The starting design is a nanobody modelled against a DUF4174 domain-containing protein from Winogradskyella.

Target sequence: MKYVVLTLLFSSCLFAQDTNAHLWKERVIIISGNEAARDTIDAQFHRFESQLKELRDRKLVIYRCINKFCVYYDSKSKPKMFNREETSENFSISLFGLDGGKKFSSTEVIESNVIFNLVDSMPMRRQELRNKQN

Starting nanobody: QVQLVESGGGLVQPGGSLRLSCAASGFIFSILMMGWYRQAPGKQRELVARFLNDDLTEYADSVKGRFTISGDNAKNTVYLQMNSLKPEDTAVYYCNALGTLEYNPVGLYDYWGQGTQVTVSS

The nanobody sits across a target strand segment bearing F69 and V71, the stretch from K76 to M81, and a helical face running from E35 to E49. Its CDR1 meets target K78, P79 and M81, its CDR2 gathers around target F69, and its CDR3 reaches from the loop at target K76 to the helix. Binder framework residues, including Y37 and L47, lie against target E35 and R38. Residues are numbered sequentially along each chain, without an antibody numbering scheme.

All structures and binding effects described here are model predictions, and experiments might show otherwise. Each variant is built on and compared with the reference, meaning the best design up to that point.

## N96→E

Binder N96, in CDR3, makes only glancing contact with target R38. Introducing N96→E raises the predicted affinity, and the variant becomes the reference. E96 forms a salt bridge with R38. The gain probably comes from giving this arginine a further acidic partner, alongside binder D110, where it lies close to the positive charge of binder R50.

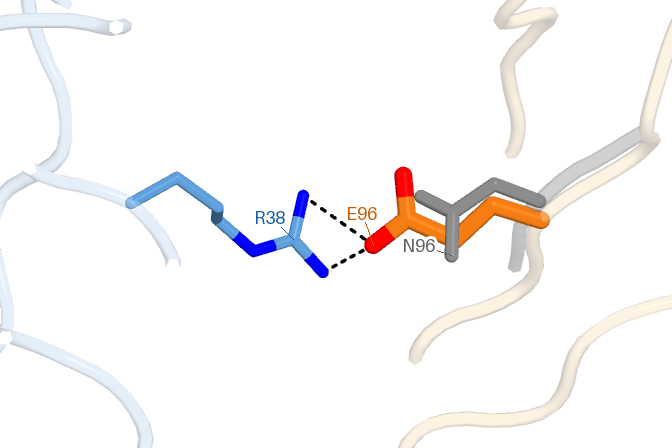
N96→E beside target R38, with the old side chain in gray, the new one in orange and the target in blue. Only one of the repeated predictions is pictured each time, with dashes for its possible hydrogen bonds; the text follows the consensus of the predictions, so the two can differ.

## L56→R

Binder L56, in CDR2, lightly brushes target F69 and N83. With L56→R, predicted binding suffers greatly, and leucine is retained. The arginine only grazes target M81. Binder E58 gains a hydrogen bond to target N83, but binder R50 loses its salt bridge to target E35, and binder L47 and S30 lose their packing against E35 and K78, respectively. A long, charged side chain with no acidic partner seems to unsettle the interface well beyond its own position.

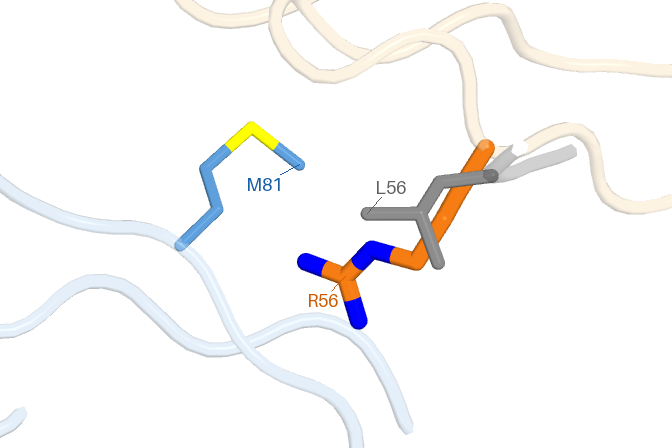
L56→R near target M81, with the old binder superimposed on the new pose.

## V106→F

Binder V106, in CDR3, rests against the target loop residues S75, K76 and S77. The V106→F variant is predicted to be a worse binder than the reference and is set aside. F106 still meets K76 and S77 and makes a backbone hydrogen bond to target Y73, but no longer packs against S75. An aromatic ring is probably too bulky and nonpolar for this polar loop.

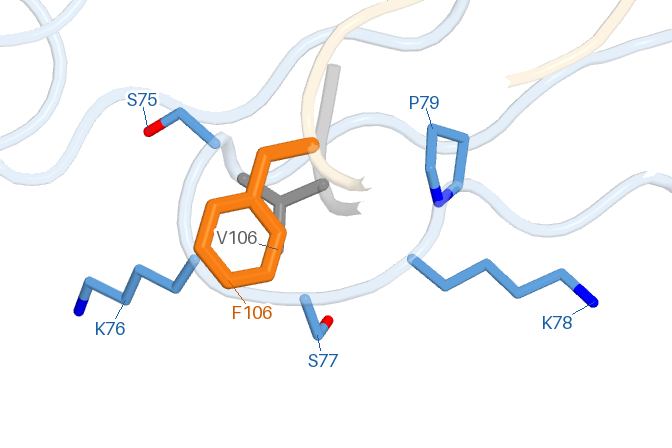
V106→F with the target loop from S75 to P79.

## L52→F

Binder L52, in CDR2, lies against the hydrophobic target residues F69 and M81. Introducing L52→F leaves the predicted affinity about the same, so the reference keeps leucine. Phenylalanine touches the same partners, which suggests that the larger side chain merely trades one hydrophobic contact for a similar one.

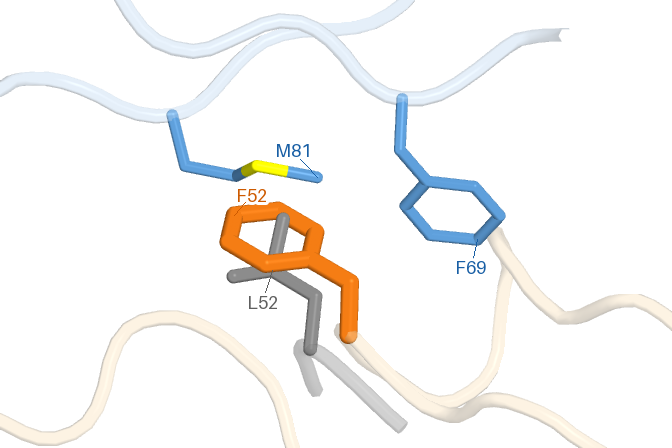
L52→F with target F69 and M81.

## L108→I

Binder L108, in CDR3, nestles among target F45, V71, Y73 and P79. Modelled binding suffers with L108→I, and the replacement is dropped. Isoleucine keeps F45, Y73 and P79 and shows a backbone hydrogen bond to target E49, but loses V71. Since the side chains are isomers, shape is the likely cause: branching nearer the backbone may fit this hydrophobic patch less well.

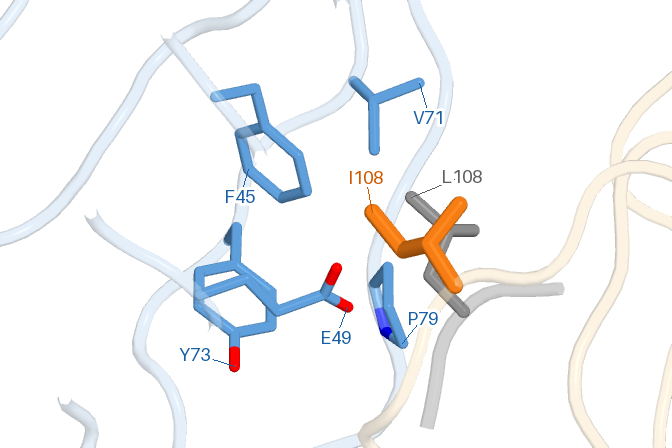
L108→I among target F45, E49, V71, Y73 and P79, with the old binder superimposed on the new pose.

## V106→S

The reference still carries V106 against target S75, K76 and S77. In the model, the V106→S variant looks like a better binder than the reference and takes its place, with E96 carried along. Serine stays against K76 and S77 and forms a hydrogen bond to the backbone of S75. Elsewhere, binder E58 gains packing against target N67, while binder L32 loses it against target P79. A small hydroxyl side chain plausibly suits the loop's polar backbone better than valine does.

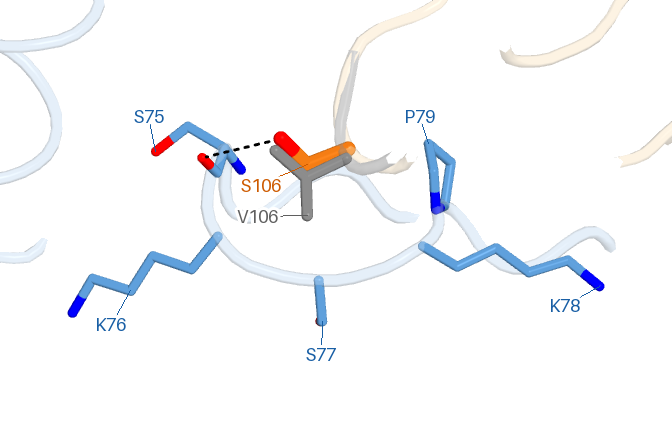
V106→S with the target loop from S75 to P79.

## D110→Y

Binder D110, in CDR3, forms a salt bridge with target R38 but also lies near the like charge of target D42. Introducing D110→Y lowers the predicted affinity, and aspartate stays. Tyrosine lies against target R38, D42 and R64 and forms a hydrogen bond with R64. The lost salt bridge apparently matters more than these contacts and any relief from repulsion.

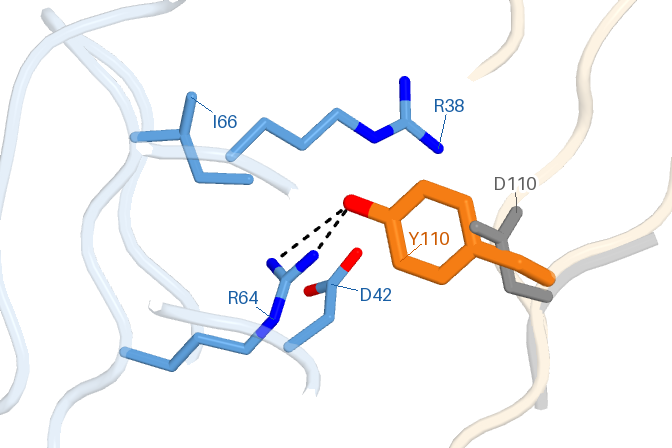
D110→Y with target R38, D42, R64 and I66.

## P105→Y

Binder P105, in CDR3, only skims target K78 and P79. Under P105→Y, computed binding suffers, and the reference is unchanged. Tyrosine presses against target S77, K78 and P79, and the pose shifts. Binder L32 gains contact with K78 and P79, and binder L98 with target F69, but binder S30 loses its hydrogen bond and packing with K78, and binder M33 leaves target M81. Proline may hold CDR3 in a shape that lets CDR1 sit well, or the new ring may simply displace the binder.

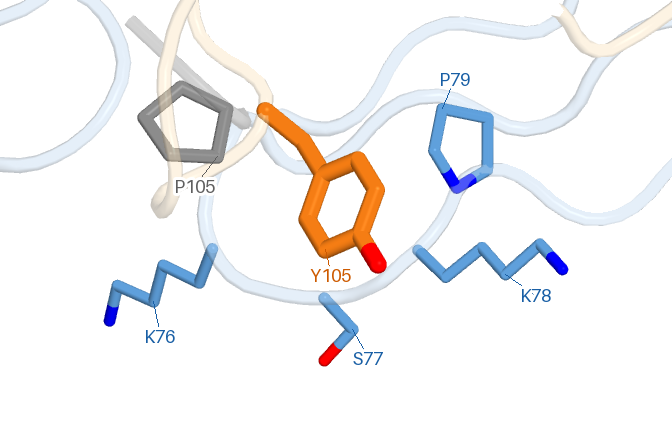
P105→Y with target K76 to P79, with the old binder superimposed on the new pose.

## I28→T

Binder I28, in CDR1, has no consistent contact with the target. The I28→T variant is predicted to bind neither better nor worse than the reference and is not adopted. Threonine likewise finds no lasting partner, which probably explains the neutral result. Elsewhere, binder T100 takes up packing against target K78 as binder S30 gives it up, and binder L108 loses its backbone hydrogen bond to target E49.

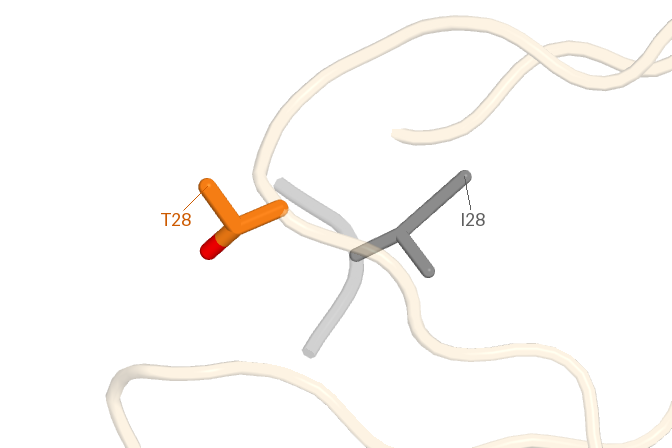
I28→T, with no target residue near enough to be drawn.

## L52→A

The reference retains L52 against target F69 and M81. Introducing L52→A raises the predicted affinity, so A52 joins E96 and S106 in a new reference. Alanine touches only F69, while binder L56 now reaches M81 and binder L32 regains target P79. Since phenylalanine brings no benefit here, bulk seems unnecessary, and a small side chain may let neighbouring binder residues settle onto the target.

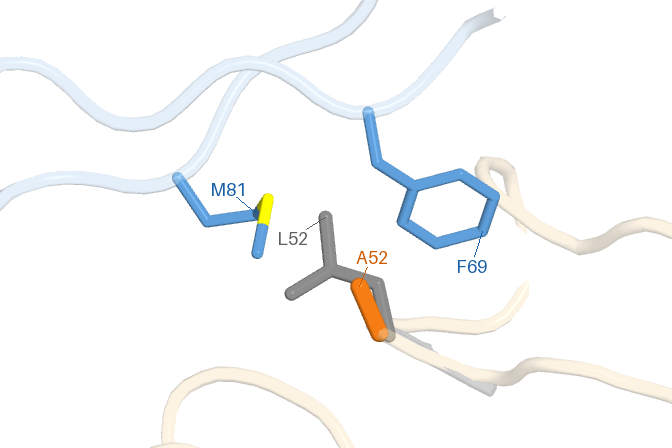
L52→A with target F69 and M81.

## S106→M

In this reference, binder S106 lies against target K76 and S77, although its hydrogen bond to S75 is no longer evident. Predicted binding suffers with S106→M, and serine is kept. Methionine touches the same residues, so the contacts do not explain the loss, though it fits a preference for a small polar side chain.

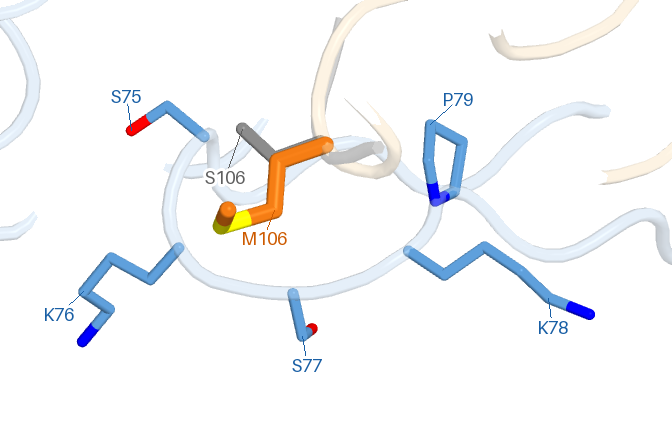
S106→M with the target loop from S75 to P79.

## S106→F

The same binder serine, beside target K76 and S77, is replaced with phenylalanine. The S106→F variant looks like a worse binder than the reference in the model and is discarded. The ring leaves both loop residues and makes only faint contact with the target's own L52 and Y73. As with V106→F, a large hydrophobic group appears poorly accommodated at this loop.

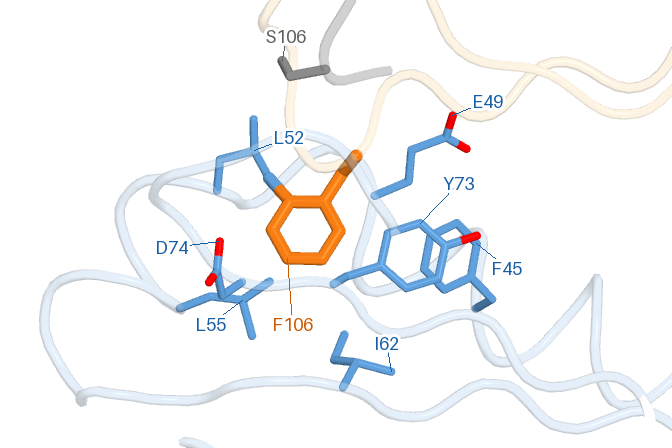
S106→F with target residues including F45, E49, L52 and Y73, with the old binder superimposed on the new pose.

## D110→W

Binder D110 remains paired with target R38 and close to target D42. Introducing D110→W lowers the computed affinity, and the reference stands. Tryptophan rests against target F45 and R64, and the salt bridge is gone. Together with the tyrosine variant, this suggests that aromatic packing cannot stand in for a negative charge at this position.

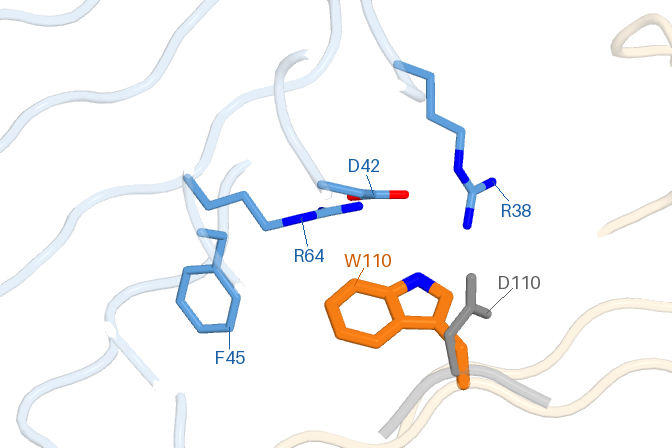
D110→W with target R38, D42, F45 and R64.

## A52→P

Binder A52 touches target F69. With A52→P, binding is expected to suffer, so alanine remains. Proline reaches both F69 and target M81, and binder L98 gains F69, but binder F29 loses target K78, and binder L32 and M33 lose M81. The rigid ring, which lacks a backbone NH, may alter CDR2 enough to draw neighbouring CDR1 away from the target.

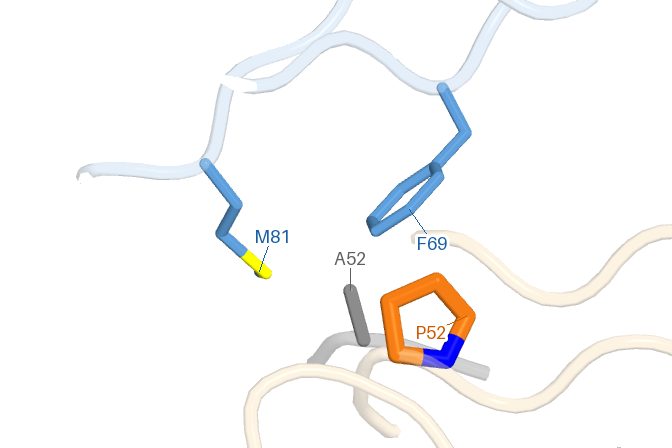
A52→P with target F69 and M81.

## R50→L

Binder R50, in CDR2, forms a salt bridge with target E35 and lies along target F69, close to the like charge of target R38. The R50→L variant is predicted to be a far worse binder than the reference and is rejected. Leucine keeps F69 but cannot pair with E35. The salt bridge from binder R45 to target D39 also disappears, as does the packing of binder F29 against target K78 and of binder A52 against F69. The R50–E35 pair probably anchors the surrounding interface, a reading supported by its loss in the similarly damaging L56→R.

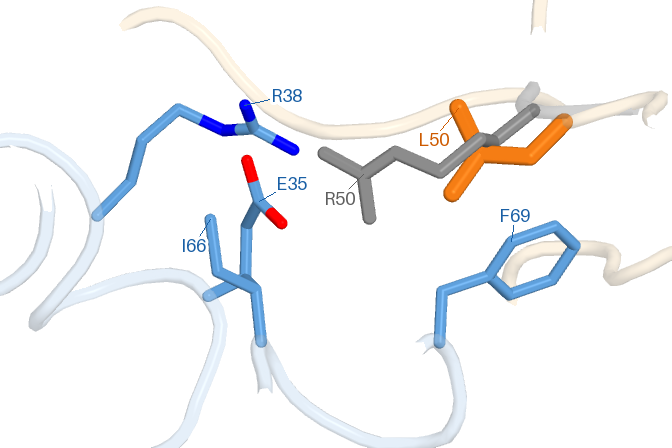
R50→L with target E35, R38, I66 and F69.

## The resulting design and the target's preferences

The best design overall carries N96→E, V106→S and L52→A. It is predicted to bind far better than the starting nanobody, and its interface is modelled with confidence.

Final nanobody: QVQLVESGGGLVQPGGSLRLSCAASGFIFSILMMGWYRQAPGKQRELVARFANDDLTEYADSVKGRFTISGDNAKNTVYLQMNSLKPEDTAVYYCEALGTLEYNPSGLYDYWGQGTQVTVSS

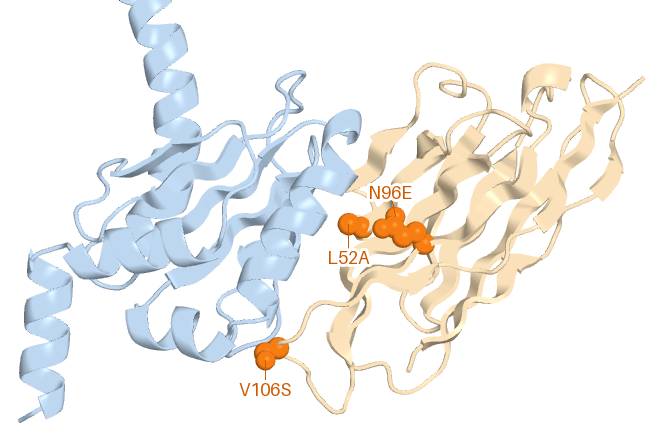
The whole final complex, with the target in pale blue, the binder in pale orange and the side chains that differ from the start as orange spheres.

Along the target's helical face, the predictions favour complementary charges: arginine at binder position 50 for target E35, and acidic side chains at 96 and 110 for target R38. Binder Y37 adds hydrogen bonds to E35 and R38, and binder R45 pairs with target D39, although neither is varied here.

On the hydrophobic surfaces, they favour leucine over isoleucine at binder position 108, against target F45, V71 and P79. At target F69 and M81, they favour a small alanine at binder position 52, with binder L32, M33 and L56 supplying much of the surrounding packing. Beside the target loop from S75 to S77, a small polar serine fares best among the residues tried at binder position 106.

The predictions argue against removing the charge at binder position 50, and against arginine at 56, aromatics at 110, large hydrophobic residues at 106, proline at 52 and tyrosine in place of P105. New local contacts appear to be of little use on this target when they cost a salt bridge or loosen the hold of CDR1 on target K78 and M81.